A protein surface that mixes exposed tryptophans with charged side chains asks two things of a binder: cover the greasy rings, and leave every nearby charge with either a partner or access to water. This site on a DinB family protein from a Dehalococcoidia bacterium poses that problem across a long loop and its neighboring helices. The binder is a 79-residue miniprotein built from strands and a helix. Every complex here is a computed model, and every binding outcome is predicted from those models rather than measured.

Target sequence: MNDPLAQMFRYNAWANATLLAACRDVPGDRLDIVPGGTFGSIRDTLLHFIGSQDAYLSHLAGGGPDLDRWWRDSWMGLDVLSERATASSARLVEAAESLETDADVTFGQEYGERIRARKSALLVQALQHATEHREQICATLTHLGIQPPDLSGWAWGEATGAVEELES

Starting binder, the first working design: MLVYEDENGIKVYEKTRIEEDEDGEEVEVAVKVAINPNYNVAEVQQVGDGEYEPVPIDEDKEDAQSKVALEVIKEAKEE

Here is the predicted structure of the unmutated complex.
Amino acid sequence: MNDPLAQMFRYNAWANATLLAACRDVPGDRLDIVPGGTFGSIRDTLLHFIGSQDAYLSHLAGGGPDLDRWWRDSWMGLDVLSERATASSARLVEAAESLETDADVTFGQEYGERIRARKSALLVQALQHATEHREQICATLTHLGIQPPDLSGWAWGEATGAVEELES
Amino acid sequence: MLVYEDENGIKVYEKTRIEEDEDGEEVEVAVKVAINPNYNVAEVQQVGDGEYEPVPIDEDKEDAQSKVALEVIKEAKEE
């Protein structure tokens, strides 16, 4: 069991769930506002980075189901997106838990490419990519006058009991 | 009703959604919904034997489409 690496992805799963829960309080038309300097709207950014988790899982497996076959950019509501996020986030935890040898995988045939990547590099990308986009969404919430959730690692640590202030 | 499944775990279900027409009257719409093991969900149309393509999203029917998608997710979890 690769617990320290898995903890990083348990944080990722918690942060995804926390952000999606906060987005349920956002009026629907505000999900479409595009502030400058961001990937796009909250709606587009959520679709993008949650869908990217599926892509990284496919790369880790050396390929996978045809993702273009499923309208991944289709907005089916936050509850559907939350089910997708829960599933892909849990599978990233499993990938981290089960990693024994940091070997290479080859993928990209679906793009007409052949890419070789180290599994740890794909895991770094998965974690960092989600973190970047969650922060962009939080910045958009601030721009809209909506208090974003606290997605810090410290907040996660306190929520899960990994961090505790002790009496002195 | 499950009507298609392949070796990759991709499934297609036939469902009925209830919608309101222009006059607010309820109508039944037959749809096919595709789902993969990661719960990527799309409404689809059959274009051949075992071949499906996504149908365009109708923004006026978002709530009805979301409800049917959640039904399919629930059924897929129970299998």

## Design 1: A42M+P54Y

The binder's Ala42, on strand 4, rests against target Trp71, while Pro54, on strand 5, has no steady partner. With A42M+P54Y, predicted affinity is sharply down, and the working design stands.

No reliable bound arrangement emerges. Methionine may be too long for the space beside the tryptophan, but the pair does not separate the two mutations.

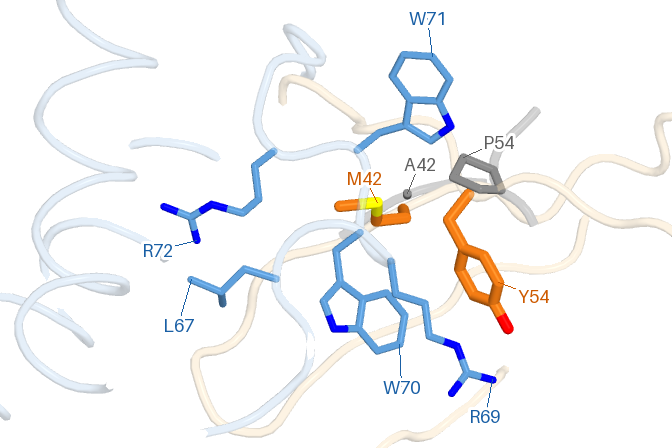
A42M+P54Y laid onto the earlier design's pose, with old side chains in gray, new ones in orange, and target Leu67, Arg69, Trp70, Trp71 and Arg72 in blue. The close-ups each come from a single predicted structure, whose polar contacts are dashed; the text counts only contacts that most of the models share.

## Design 2: D21N+S66L

Asp21, on the binder's strand 2, makes no lasting contact; Ser66, on its helix, hydrogen-bonds to the backbone of target Met76. Once D21N+S66L is in place, binding is expected to fall far below that of the working design.

The binder cannot be placed with confidence. Leucine has no hydroxyl to keep the backbone bond, which makes it the likelier culprit, though D21N could contribute.

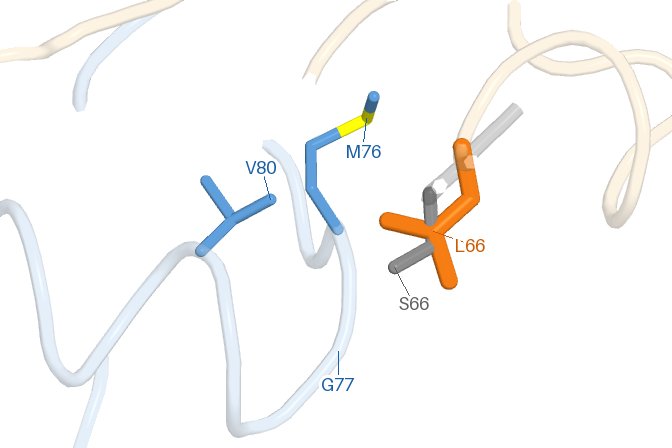
S66L with target Met76, Gly77 and Val80.

## Design 3: N38K

The binder's loop residue Asn38 lies against target Asp54 and hydrogen-bonds to both it and Arg91. Modeling suggests that N38K greatly loosens binding.

The model settles on no convincing complex. A neutral amide can both donate and accept hydrogen bonds, which suits a spot between opposite charges. Lysine is longer, only donates, and may be repelled by the arginine.

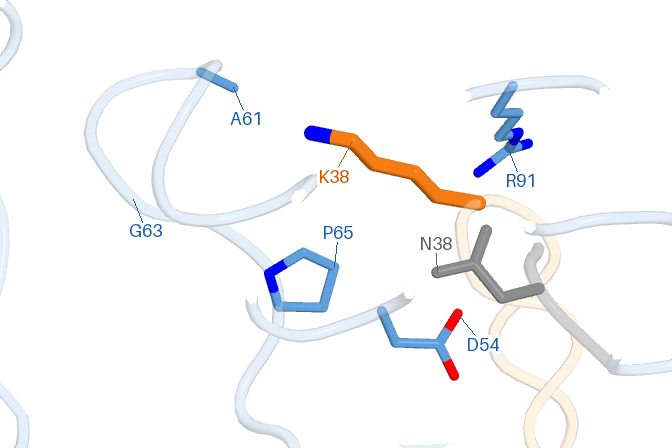
N38K laid onto the earlier pose, with target Asp54, Ala61, Gly63, Pro65 and Arg91.

## Design 4: I35M+P54Y

Neither Ile35, on the binder's strand 3, nor Pro54 touches the target consistently. For the I35M+P54Y mutant, predicted binding is diminished, so the starting sequence stays.

Met35 gains no steady partner. Tyr54 reaches target Trp70, Glu110 and Tyr111 and hydrogen-bonds to the Glu110 backbone, but the binder's Glu62 loses its packing against target Trp75. The new contacts may come at the expense of fit elsewhere. Since Tyr54 can be accommodated here, suspicion in Design 1 leans toward A42M.

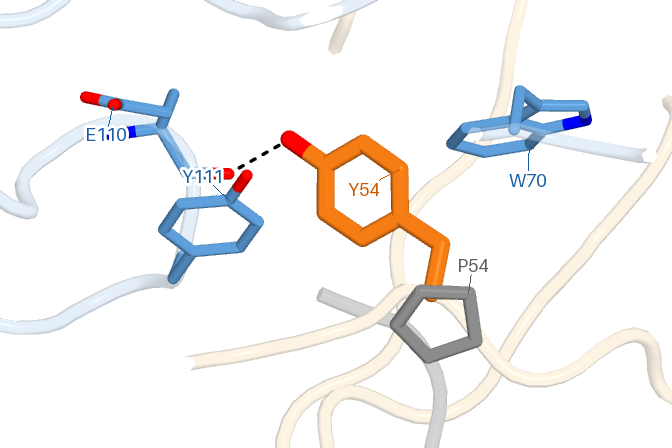
P54Y with target Trp70, Glu110 and Tyr111, the old binder laid onto the new pose.

## Design 5: Y52F+I73V

Tyr52, on the binder's strand 5, has no stable contact, while Ile73, on its helix, sits against target Val80 and Glu83. The affinity prediction for Y52F+I73V comes back far lower.

The bound geometry is uncertain. Each mutation removes very little, a hydroxyl or a methyl group. Thinner packing under the helix is a plausible cost, but neither change is tested alone.

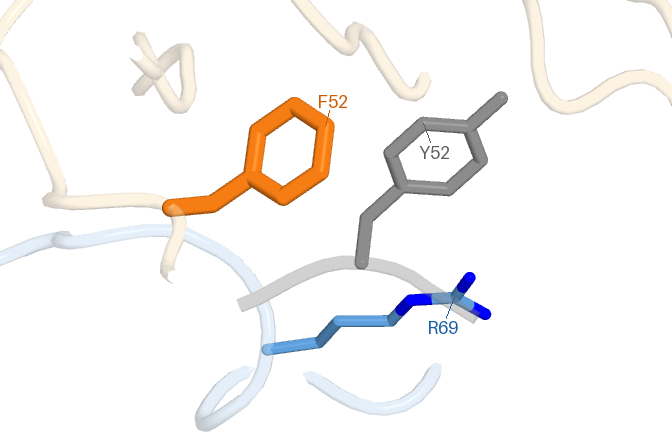
Y52F laid onto the earlier pose, with target Arg69.

## Design 6: G50A

Gly50 sits in a binder loop with no regular target partner. With G50A, binding is expected to decrease steeply relative to the working design.

There is no trustworthy docked structure, and contacts do not explain the result. Glycine can adopt backbone angles that strain other residues, so the loop may need it to turn.

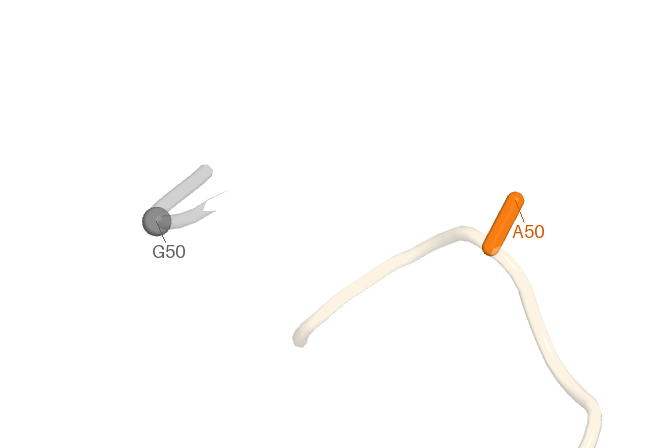
G50A laid onto the earlier pose, with no target residue close enough to draw.

## Design 7: I35V

The binder's Ile35, which lacks a steady target contact, is shortened by one carbon. The modeled complex suggests that I35V tightens binding, and it becomes the working design.

Val35 has no steady contact either, so the effect appears indirect. Valine keeps the branched shape that favors strands, and its smaller size may let the binder's sheet settle differently against the target.

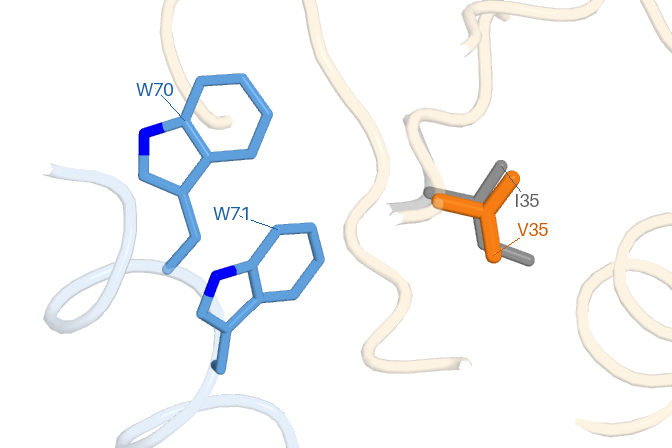
I35V with target Trp70 and Trp71.

## Design 8: Q65L

Gln65, on the binder's helix, only grazes target Met76. In the Q65L mutant, computed binding is greatly diminished.

No dependable complex results, and so slight a contact hardly explains the drop. Leucine beside methionine looks reasonable, but a position at the rim of an interface may be better served by a polar group that interacts with water.

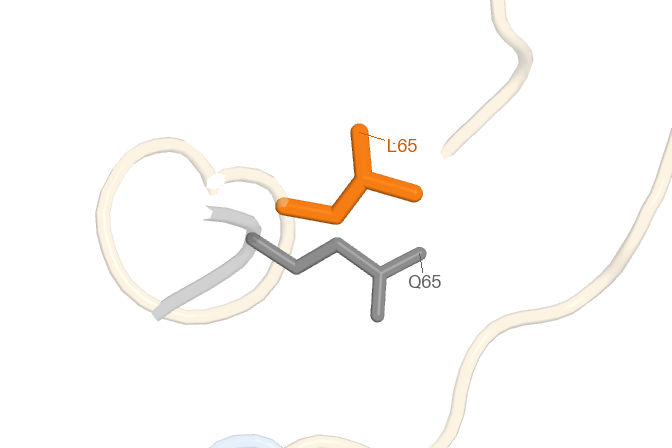
Q65L laid onto the earlier pose, with no target residue near enough to show.

## Design 9: I10L+A34E

In the working design, Ile10 on strand 2 leans on target Leu67, and Ala34 on strand 3 meets target Trp70. Predicted affinity for I10L+A34E is down by a wide margin.

The model cannot seat the binder reliably. Glutamate probably pushes bulk and charge against a ring that a methyl group covered neatly, although leucine's different branching may matter too.

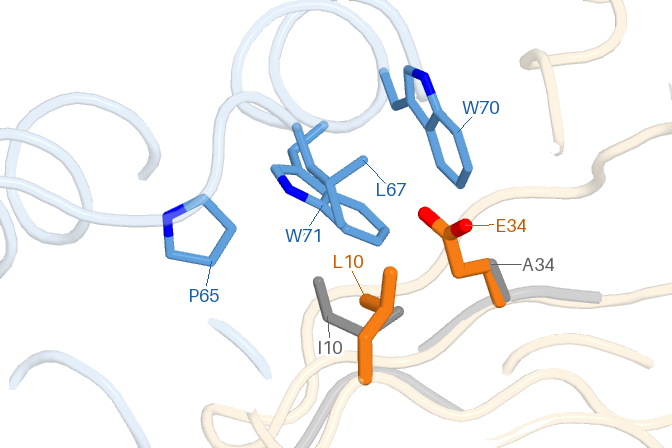
I10L+A34E laid onto the earlier pose, with target Pro65, Leu67, Trp70 and Trp71.

## Design 10: P54E+E62S

The binder's Pro54 now touches target Trp70. Its helix residue Glu62 forms a salt bridge with target Arg43, and both hydrogen-bonds to and lies against target Trp75. Once P54E+E62S is introduced, binding is expected to weaken severely.

The binding mode is unresolved. Serine cannot replace the salt bridge, and Glu54 brings a charge to a nonpolar contact, so either could be responsible.

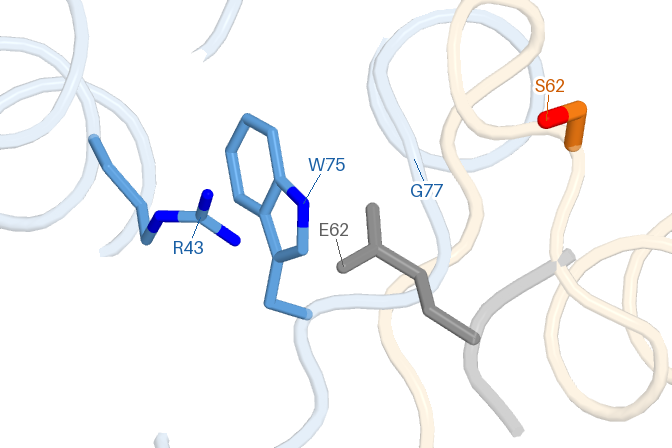
E62S laid onto the earlier pose, with target Arg43, Trp75 and Gly77.

## Design 11: I10V+N40Y

The binder's Ile10 contacts target Leu67, while Asn40, on strand 4, hydrogen-bonds to target Asp54 and rests on Trp71. The model suggests that I10V+N40Y strengthens binding, and both mutations join I35V in the working design.

Val10 meets target Trp71. Tyr40 fits among target Asp54, Asp68, Trp71 and Arg84, hydrogen-bonding to Asp54 and Arg84. The binder's Tyr39 gains contact with target Glu83 and Arg84, and its Ile73 with target Val80, while its Asn38 loses the bond to Asp54. Tyrosine offers a broad ring with a polar tip, but the gain could also come from valine.

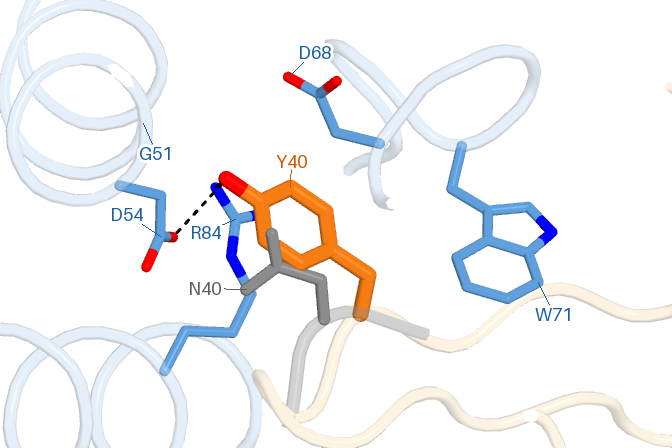
N40Y with target Gly51, Asp54, Asp68, Trp71 and Arg84.

## Design 12: Y40N+I57H

The binder's Tyr40, bonded to target Asp54 and Arg84, returns to asparagine, and its loop residue Ile57, which touches target Ser74, becomes histidine. For Y40N+I57H, predicted binding is greatly enhanced. The working design now carries I10V+I35V+I57H.

His57 lies against target Trp75. Asn40 hydrogen-bonds to target Asp68, uses its own backbone to bond to Trp71, and still touches Trp71 and Arg84. On the binder's strand 1, Tyr4 hydrogen-bonds to target Arg69 and contacts Trp70, while Asp6 forms a salt bridge with that arginine. In exchange, binder Tyr39 leaves target Glu83 and Arg84, and binder Val44 leaves Trp70.

Ring against ring at position 57 may help reseat the binder, though histidine's share cannot be separated from the return of asparagine.

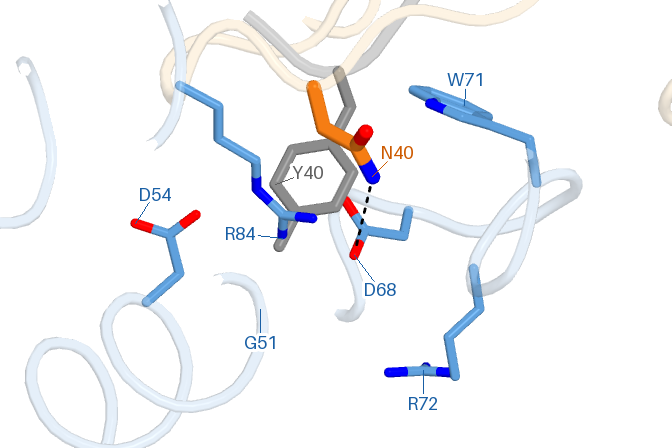
Y40N with target Gly51, Asp54, Asp68, Trp71, Arg72 and Arg84.

## Design 13: N40Q+A42L

The binder's Asn40 bonds to target Asp68 and Trp71, and its Ala42 sits against the same tryptophan. With N40Q+A42L, modeled affinity is far down.

Gln40 keeps the packing but loses both hydrogen bonds. Leu42 spreads across target Trp70, Trp71, Ser74 and Met76, and binder Val44 regains Trp70. However, binder Tyr4 loses target Arg69 and Trp70, and binder Val10 loses a contact with Leu67. Together, the larger side chains may wedge the sheet out of position.

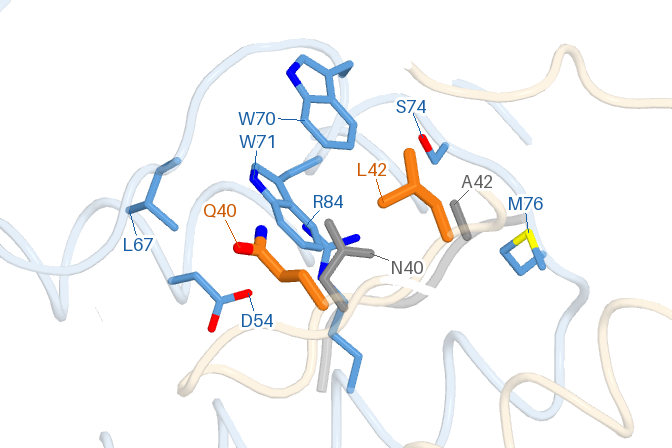
N40Q+A42L with target Asp54, Leu67, Trp70, Trp71, Ser74, Met76 and Arg84.

## Design 14: N40W

The binder's Asn40, with its bonds to target Asp68 and Trp71, now changes alone. With N40W, binding is expected to decrease relative to the working design.

Trp40 contacts target Leu47, Trp71, Leu81 and Arg84 but makes no hydrogen bonds, and the binder's Tyr4 and Asp6 lose their hold on the target loop. Size alone is an unlikely explanation, since tyrosine is tolerated in Design 11. Unlike tryptophan, both tyrosine and asparagine bond to a target aspartate, which may be what this position needs.

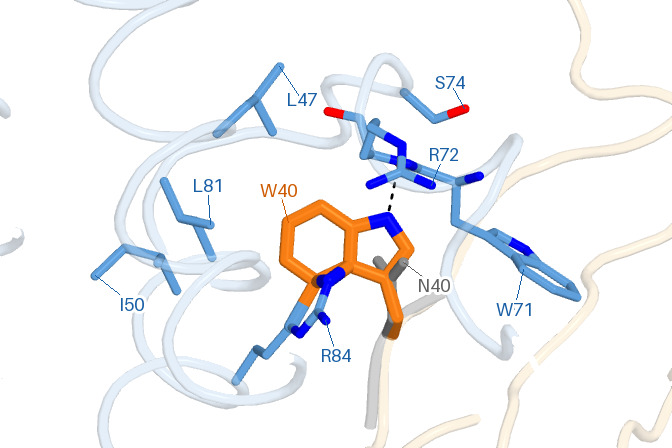
N40W with target Leu47, Ile50, Trp71, Arg72, Ser74, Leu81 and Arg84.

## Design 15: H57D

The binder's His57 rests on target Trp75. The modeled complex suggests that H57D loosens binding greatly, leaving the working design unchanged.

Asp57 trades that packing for a hydrogen bond to the Trp75 backbone. Binder Asn38 and Asn40 gain bonds to target Asp54, and binder Ala42 reaches Trp70, but the Tyr4 and Asp6 contacts with the target loop disappear. A small, charged side chain probably covers this patch less well than histidine or isoleucine, and the effect seems to spread across the interface.

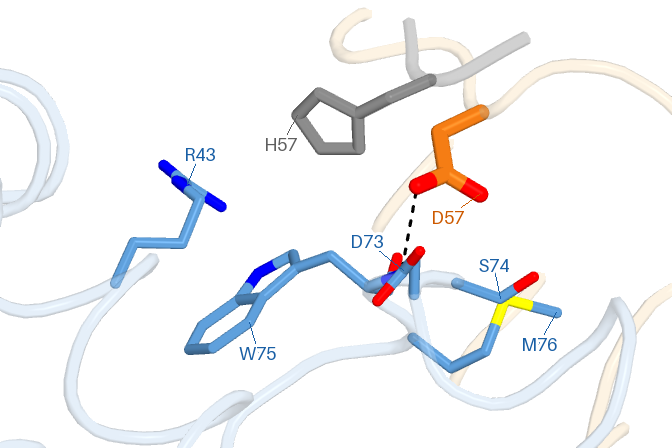
H57D with target Arg43, Asp73, Ser74, Trp75 and Met76.

## What this target wants

The best overall is Design 12, which carries I10V+I35V+I57H. It is predicted to bind far better than the start, with a confidently modeled interface.

Final sequence: MLVYEDENGVKVYEKTRIEEDEDGEEVEVAVKVAVNPNYNVAEVQQVGDGEYEPVPHDEDKEDAQSKVALEVIKEAKEE

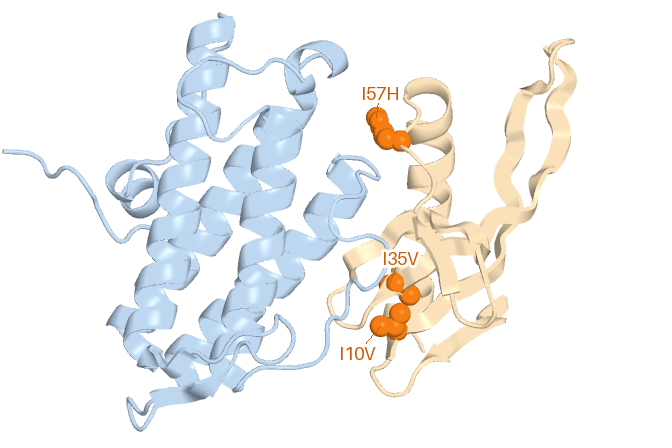
The whole final complex, with the target in pale blue, the binder in pale orange, and side chains that differ from the start as orange spheres.

The predictions favor a compact, nonpolar surface over target Trp70 and Trp71, supplied by the binder's Val10, Val12, Ala34, Ala42 and Pro54, with Tyr52 alongside. They also favor a side chain that can pack at binder position 57, here histidine against target Trp75, and a hydrogen-bonding one at position 40, here asparagine paired with target Asp68.

Matched polar groups surround that center. Binder Tyr4 and Asp6 engage target Arg69, and binder Asn38 bonds to target Arg91. Along the binder's helix, Glu62 pairs with target Arg43, Ser66 with the target Met76 backbone, and Lys77 with target Glu83, while the helix's Leu70 and Ile73 add packing. Away from direct contact, the models prefer valine at binder position 35 and glycine at 50.

The single mutations argue against lysine at 38, tryptophan at 40, alanine at 50, aspartate at 57 and leucine at 65. Less certainly, the paired ones argue against bulk at 42, charge at 34 or 54, and removing the helix's polar partners. Extra contacts at one position often come with losses elsewhere, so the predictions favor side chains that fit while leaving the rest of the interface in place.